The starting design is an antibody Fv set against a DUF3368 domain-containing protein from Cyanophyceae.

Target: MIIVSDTSPIHNLAAINHLHLLQQLYGTVLIPEVVYRELTDLNFPVAGATEVQTFIWIQTCPVQDRILVEALSNELDIGEAEAIALAVEMKADQVLIDERRGRMVAARLNLSYTGIINLYS

Starting design: VH: QVQLVQSGAEVKKPGASVKVSCKASGYTNTPGLINWVRQAPGQGLEWMGWIIIQNGHTNYAQKVQGRVTMTADTSTSTAYMDLRSLRSDDTAVYYCARAGNFMSLYDMSVWGQGTTVTVSS VL: DIVMTQTPLSLSVTPGQPASISCKSSQSLVLSSGISYLYWYLQKPGQPPQLLIYKASNRFSGVPDRFSGSGSGTDFTLKISRVEAEDVGIYYCMQTSGYPWTFGQGTKVEIK

Predicted starting complex, target first:
Amino acid sequence: MIIVSDTSPIHNLAAINHLHLLQQLYGTVLIPEVVYRELTDLNFPVAGATEVQTFIWIQTCPVQDRILVEALSNELDIGEAEAIALAVEMKADQVLIDERRGRMVAARLNLSYTGIINLYS
Amino acid sequence: QVQLVQSGAEVKKPGASVKVSCKASGYTNTPGLINWVRQAPGQGLEWMGWIIIQNGHTNYAQKVQGRVTMTADTSTSTAYMDLRSLRSDDTAVYYCARAGNFMSLYDMSVWGQGTTVTVSS
Amino acid sequence: DIVMTQTPLSLSVTPGQPASISCKSSQSLVLSSGISYLYWYLQKPGQPPQLLIYKASNRFSGVPDRFSGSGSGTDFTLKISRVEAEDVGIYYCMQTSGYPWTFGQGTKVEIK
Repeated sequence: MIIVSDTSPIHNLAAINHLHLLQQLYGTVLIPEVVYRELTDLNFPVAGATEVQTFIWIQTCPVQDRILVEALSNELDIGEAEAIALAVEMKADQVLIDERRGRMVAARLNLSYTGIINLYS
Repeated sequence: QVQLVQSGAEVKKPGASVKVSCKASGYTNTPGLINWVRQAPGQGLEWMGWIIIQNGHTNYAQKVQGRVTMTADTSTSTAYMDLRSLRSDDTAVYYCARAGNFMSLYDMSVWGQGTTVTVSS
Repeated sequence: DIVMTQTPLSLSVTPGQPASISCKSSQSLVLSSGISYLYWYLQKPGQPPQLLIYKASNRFSGVPDRFSGSGSGTDFTLKISRVEAEDVGIYYCMQTSGYPWTFGQGTKVEIK
């Protein structure tokens, strides 16, 4: 099973020490470059920063379709835009996005999506 | 021990097809992205495409699209490359390659031994 | 297609002397993070390619420190500070920034 994650799910699960839930459910989680950078910004260390640098089951994957990213960035933040574009590029089984607008765009592109709340059910 | 082991050499006539296998072992990271790269005698390296073992999604180089089919068997951790309508200029060594356990998904750090395919009348 | 141009195409080096290989891409190899998706491989006679440098400047595990990569964007260099007999082969740069992924033409390094 292949899942792509936006920044917020990684940050929030790491903050409560539940990030390993993603490994148990999916095996490997892909994140776009912008998500990696948002978590590892040297100015302000955040929950998830160490994990994305050290966990072999969280893999950073660059998004090569920059035209799709640019188009999506007109209505989404860059983290969501890259997560959705990566999910399209990799034909991911799901994209993990917590925000409603990102989920609506994923649905328009015929992507399966999930959020943190659904992982606990 | 991380390794890729390929099937043996093949001799084919023009118009036939060839199927090369690549068995992966010693990997703990997923997804498994297997690249196929070929090298004609005395020539450089040419990327042909990749397959994601876990979901069968492929990305083919335009030059070979239409003649190549990449498949995978997750139960045996084996990728296959099937090249059809062979021509003499398809004579090459065919390599599979993927990332090792601590490398990013697109990093081709582990290579198979190569499979020589000779196309001659 | 992103064209990868290597210079020189052939290099004859006295053992112990430095060598330098240039790789230029037809467009930037940076995507969204400042990382240049540029790789260096060595193919010794009769062997598959082996990874030397990944993401422009990172030495792969087990690669001697006499090898170094530098550059960003479109201009990249592989340097060998002191060439040894075991360094003979064909050196390729390669990019994973855009499909199709492409290699340079190769640089043959020989001992004279």

Every structure and binding outcome here is computed rather than measured. Numbering runs sequentially along each chain; binder residues carry VH or VL, and unprefixed residues are the target's.

VH covers a nonpolar patch formed by I2, L30 and M90, with its third loop reaching I56, C61 and P62. VL sits beside it on more polar ground, around E33, Q64 and R66.

## Step 1: VH H57K, VL L31D, VL S33R

VH H57 hydrogen-bonds to the E89 backbone and touches M90 and K91. VL L31 rests against P62 and R66, and VL S33 hydrogen-bonds to E33. Are these mutations tolerated together without loss of affinity?

Prediction: No, affinity falls sharply. The variant cannot be placed reliably on the target, so contacts cannot tell us which mutation is responsible.

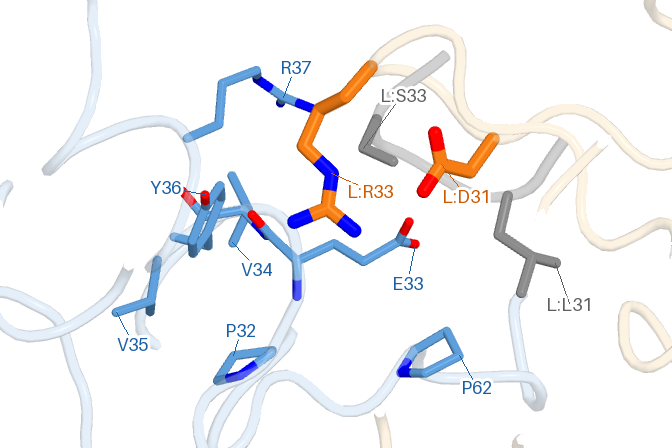
VL S33R and L31D are laid onto the earlier pose near E33, R37 and P62, with old side chains gray, new ones orange and target residues blue. Dashes in these pictures mark polar contacts in a single prediction; only those that persist from model to model count as bonds in the text.

## Step 2: VH Y106I

VH Y106 lies against C61 and P62. What does isoleucine do to affinity?

Prediction: It lowers it. Isoleucine keeps P62 but loses C61, suggesting that a broad ring spans this surface better.

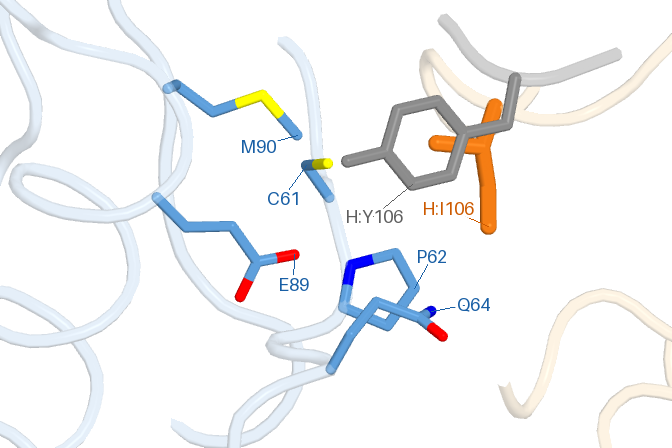
VH Y106I is shown beside C61 and P62.

## Step 3: VH N55Y

VH N55 touches I2 and hydrogen-bonds to the backbone of M90 and K91. What does tyrosine do to binding?

Prediction: It greatly weakens binding. Tyrosine bonds to the M1 backbone instead, and VH I52 loses I2 and M90. The ring probably crowds a spot suited to a small amide.

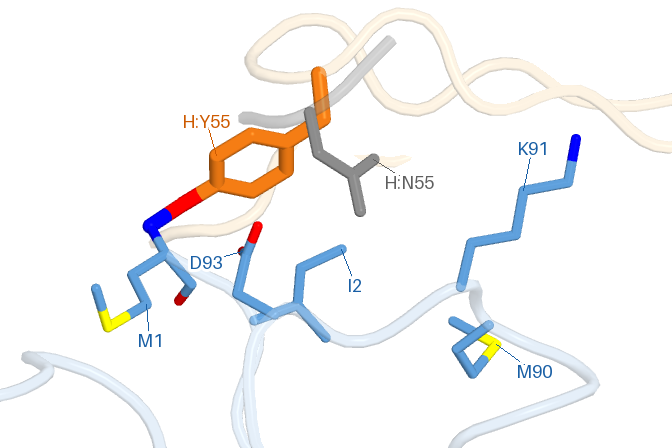
VH N55Y is shown near M1, I2, M90 and K91.

## Step 4: VH T28W, VH P31Y, VL Y99D

VH T28 grazes I56, VH P31 meets I2, T28 and L30, and VL Y99 leans on Q64. What happens to binding when all three change?

Prediction: It probably deteriorates severely. VH Y31 adds Q59, but VH W28 and VL D99 find no lasting partner, and VH T30 loses its backbone hydrogen bonds. Bulk may displace the first VH loop, though individual effects cannot be separated.

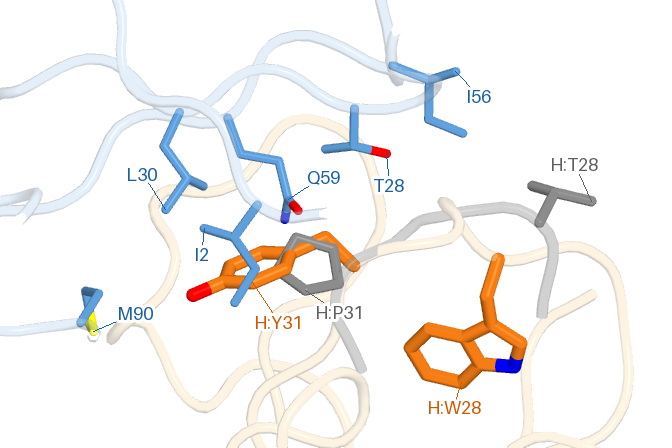
VH P31Y and T28W are shown near L30, I56 and Q59.

## Step 5: VL Y99S

Consider the tyrosine against Q64 on its own. In which direction does serine push binding?

Prediction: Upward, and this becomes the best design so far. Serine only brushes Q64, while VH Y106 gains M90 and VH T30 loses its hydrogen bonds. Removing bulk may let the Fv resettle, but the contacts offer no clear explanation.

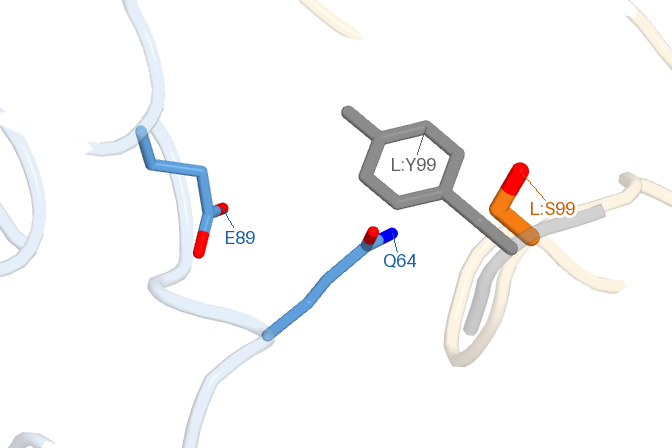
VL Y99S is shown with Q64 and E89.

## Step 6: VH T30H

VH T30 now just skims T28, W57 and Q59. Is histidine tolerated without loss of affinity?

Prediction: No, affinity drops. Histidine hydrogen-bonds to Q59, but VH I52 loses M90. The polar gain may not repay the lost nonpolar packing.

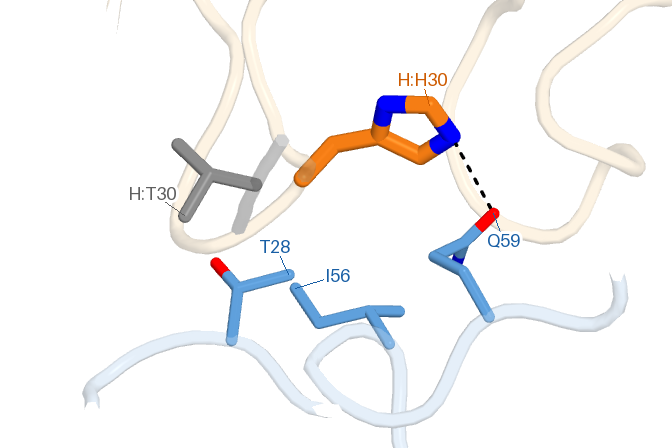
VH T30H is shown near T28 and Q59.

## Step 7: VH P31V

VH P31 sits against T28 and L30. What does valine do to affinity?

Prediction: It raises it, and the mutation is carried forward. Valine keeps both contacts, and its backbone hydrogen-bonds to Q59, plausibly because it has the amide hydrogen that proline lacks. VH T30 and VH S104 also gain hydrogen bonds, while VL Y37 loses its bond to E33.

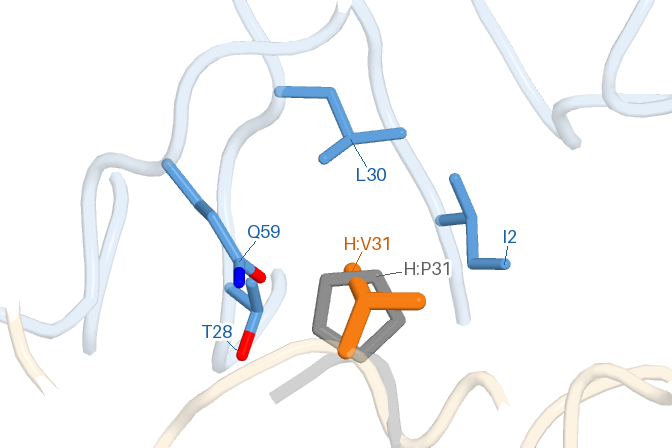
VH P31V is shown with T28, L30 and Q59.

## Step 8: VH F102G

VH F102, in the third loop, covers T54 and I56. What does glycine do to binding?

Prediction: Nothing notable, and the mutation is not kept. Glycine hardly reaches I56, while VH V31 gains I2. The ring apparently contributes little overall.

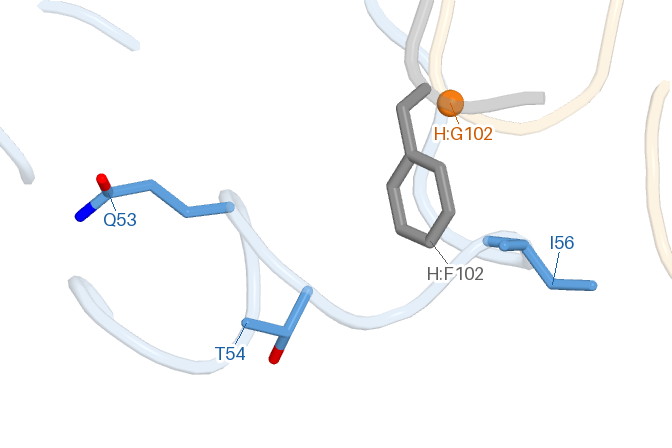
VH F102G is shown beside T54 and I56.

## Step 9: VL K55H

VL K55, in the second loop, forms a salt bridge with E33. What happens to binding with histidine here?

Prediction: It probably stays level, and lysine remains. Histidine scarcely meets E33, and VH S104 loses a hydrogen bond to T60. Competition from water may make the bridge worth little.

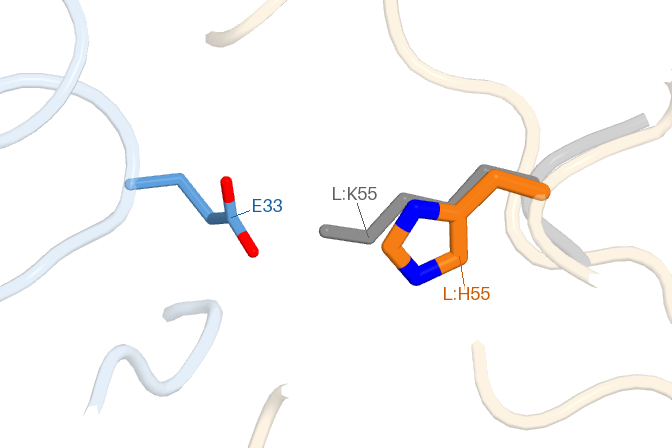
VL K55H is shown with E33.

## Step 10: VH F102G, VL S33W, VL T96H

VH F102 contacts T54 and I56. VL S33 touches R37 and bonds to it through its own backbone, while the VL T96 backbone bonds to Q64. In which direction does this combination push binding?

Prediction: Upward, and all three enter the best design so far. VL W33 lies against R37 and D41 and hydrogen-bonds to D41. VL H96 keeps the Q64 bond, and VH G102 grazes I56. Tryptophan's broad face and ring NH plausibly suit this site, but the gain belongs to the combination.

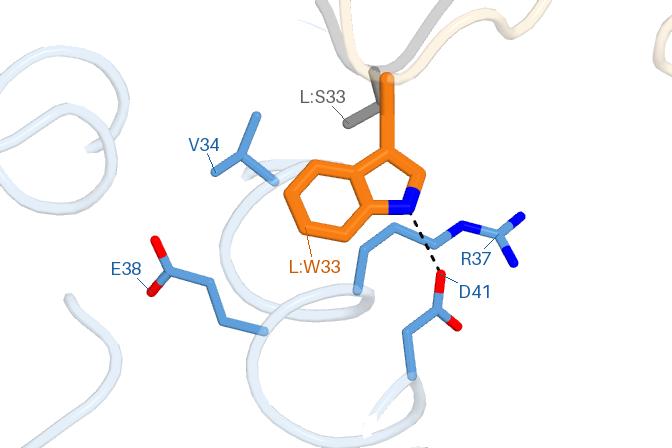
VL S33W is shown near R37 and D41.

## Step 11: VH N101D, VL S97R, VL S99V

VH N101 rests on I56, and both VL serines lightly touch Q64. Are these replacements tolerated without loss of affinity?

Prediction: Yes, with affinity about unchanged; none is kept. VH D101 retains I56, the VL R97 backbone bonds to Q64, and VL V99 remains marginal. These side chains seem to matter little, unless their effects cancel.

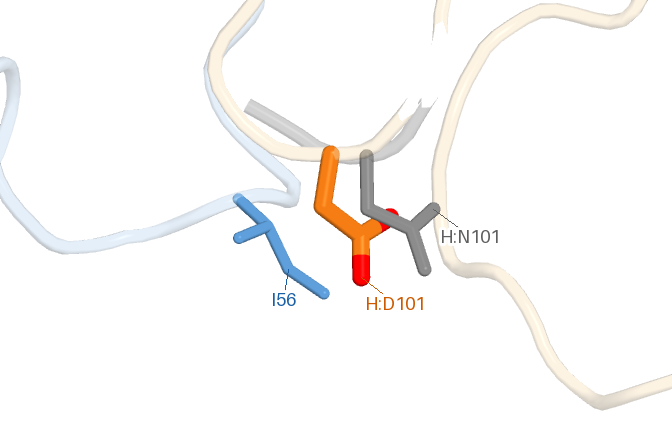
VH N101D is shown beside I56.

## Step 12: VH L105P

VH L105 nestles among L30, C61 and M90 and pairs backbone to backbone with T60. What does proline do to affinity?

Prediction: Nothing meaningful, so leucine stays. Proline touches Q59 and C61 and gives up the backbone bond. Elsewhere VH L33 reaches M90 and VL Y37 regains its E33 bond, which may compensate.

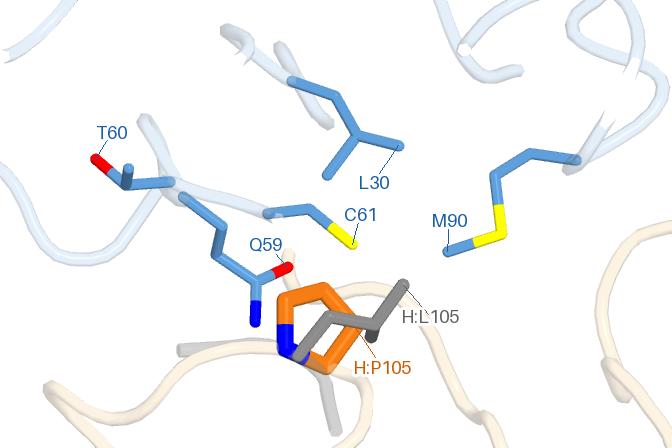
VH L105P is shown with Q59, T60 and C61.

## Step 13: VH H57D

VH H57 still bonds to the E89 backbone and contacts M90 and K91. What does aspartate do to binding?

Prediction: Binding holds steady, and histidine is retained. Aspartate forms a salt bridge with K91, perhaps an even trade for the lost contacts.

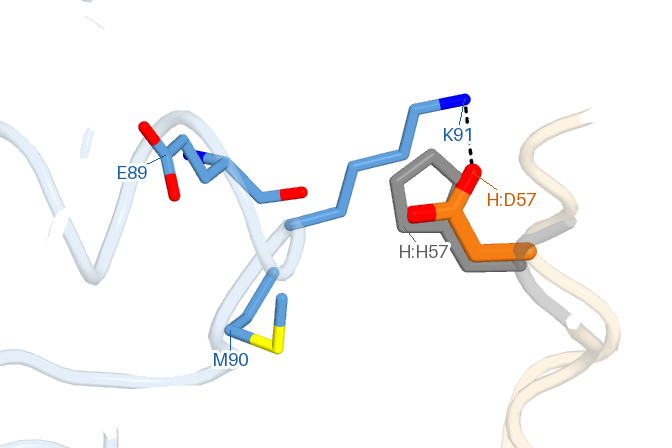
VH H57D is shown near E89, M90 and K91.

## Step 14: VL W33A

VL W33 spans R37 and D41. What happens to binding when the binder carries alanine instead?

Prediction: It probably deteriorates. Alanine touches E33 and R37 but misses D41, and VH V31 loses L30 and Q59. This supports a contribution from the tryptophan itself.

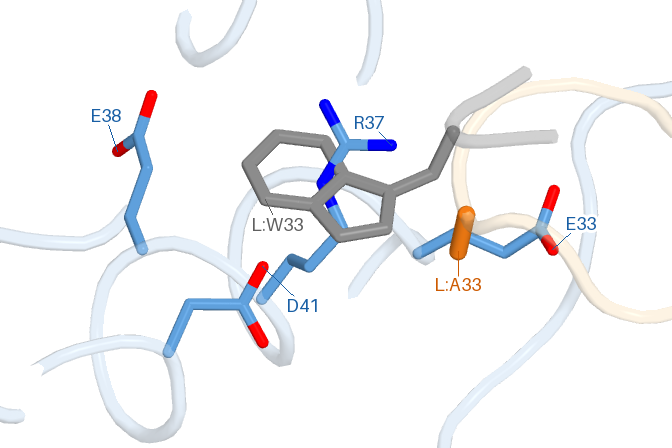
VL W33A is shown with E33, R37 and D41.

## Step 15: VL Y37F

VL Y37 presses against P62. In which direction does removing its hydroxyl push binding?

Prediction: Nowhere; it stays put, and tyrosine is kept. Phenylalanine contacts P62 and E33. The hydroxyl, no longer bonded to E33 in the best design so far, appears dispensable.

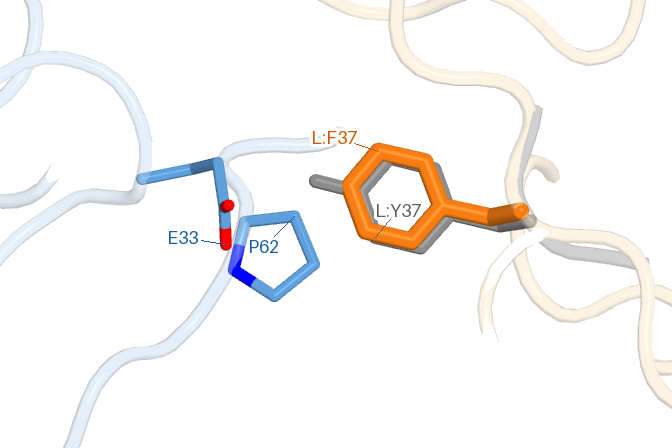
VL Y37F is shown beside E33 and P62.

## What the target wants

The best design overall comes from step 10 and is predicted to bind far better than the start. It carries VH P31V and F102G with VL S33W, T96H and Y99S.

Final design: VH: QVQLVQSGAEVKKPGASVKVSCKASGYTNTVGLINWVRQAPGQGLEWMGWIIIQNGHTNYAQKVQGRVTMTADTSTSTAYMDLRSLRSDDTAVYYCARAGNGMSLYDMSVWGQGTTVTVSS VL: DIVMTQTPLSLSVTPGQPASISCKSSQSLVLSWGISYLYWYLQKPGQPPQLLIYKASNRFSGVPDRFSGSGSGTDFTLKISRVEAEDVGIYYCMQHSGSPWTFGQGTKVEIK

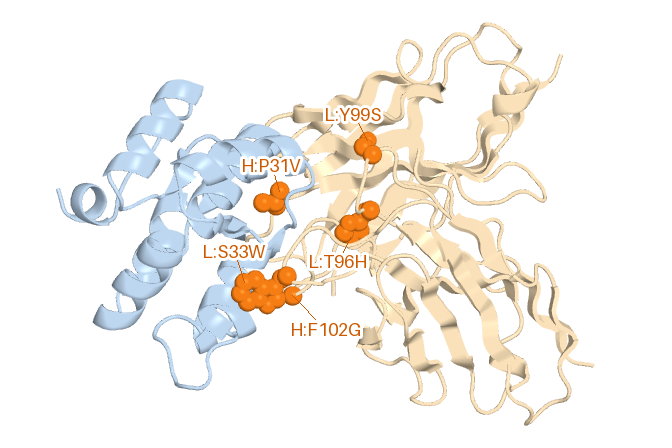
The final complex shows the target in pale blue, the binder in pale orange and the side chains that differ from the start as orange spheres.

The predictions favor nonpolar cover over I2, L30 and M90, supplied by VH V31, W50, I52 and L105. They prefer valine to proline at VH 31, a compact hydrogen-bonding asparagine at VH 55, and a tyrosine ring at VH 106 across C61 and P62. On the polar side, they favor tryptophan at VL 33, reaching R37 and D41, and a small residue at VL 99.

There is latitude in the models at VH 57, 102 and 105 and at VL 37 and 55, where a salt bridge, hydroxyl or nonpolar contact can change with little effect. The predictions argue against trimming VH Y106 or VL W33, and against bulky rings at VH 30 or 55, where a new hydrogen bond comes with lost packing around M90.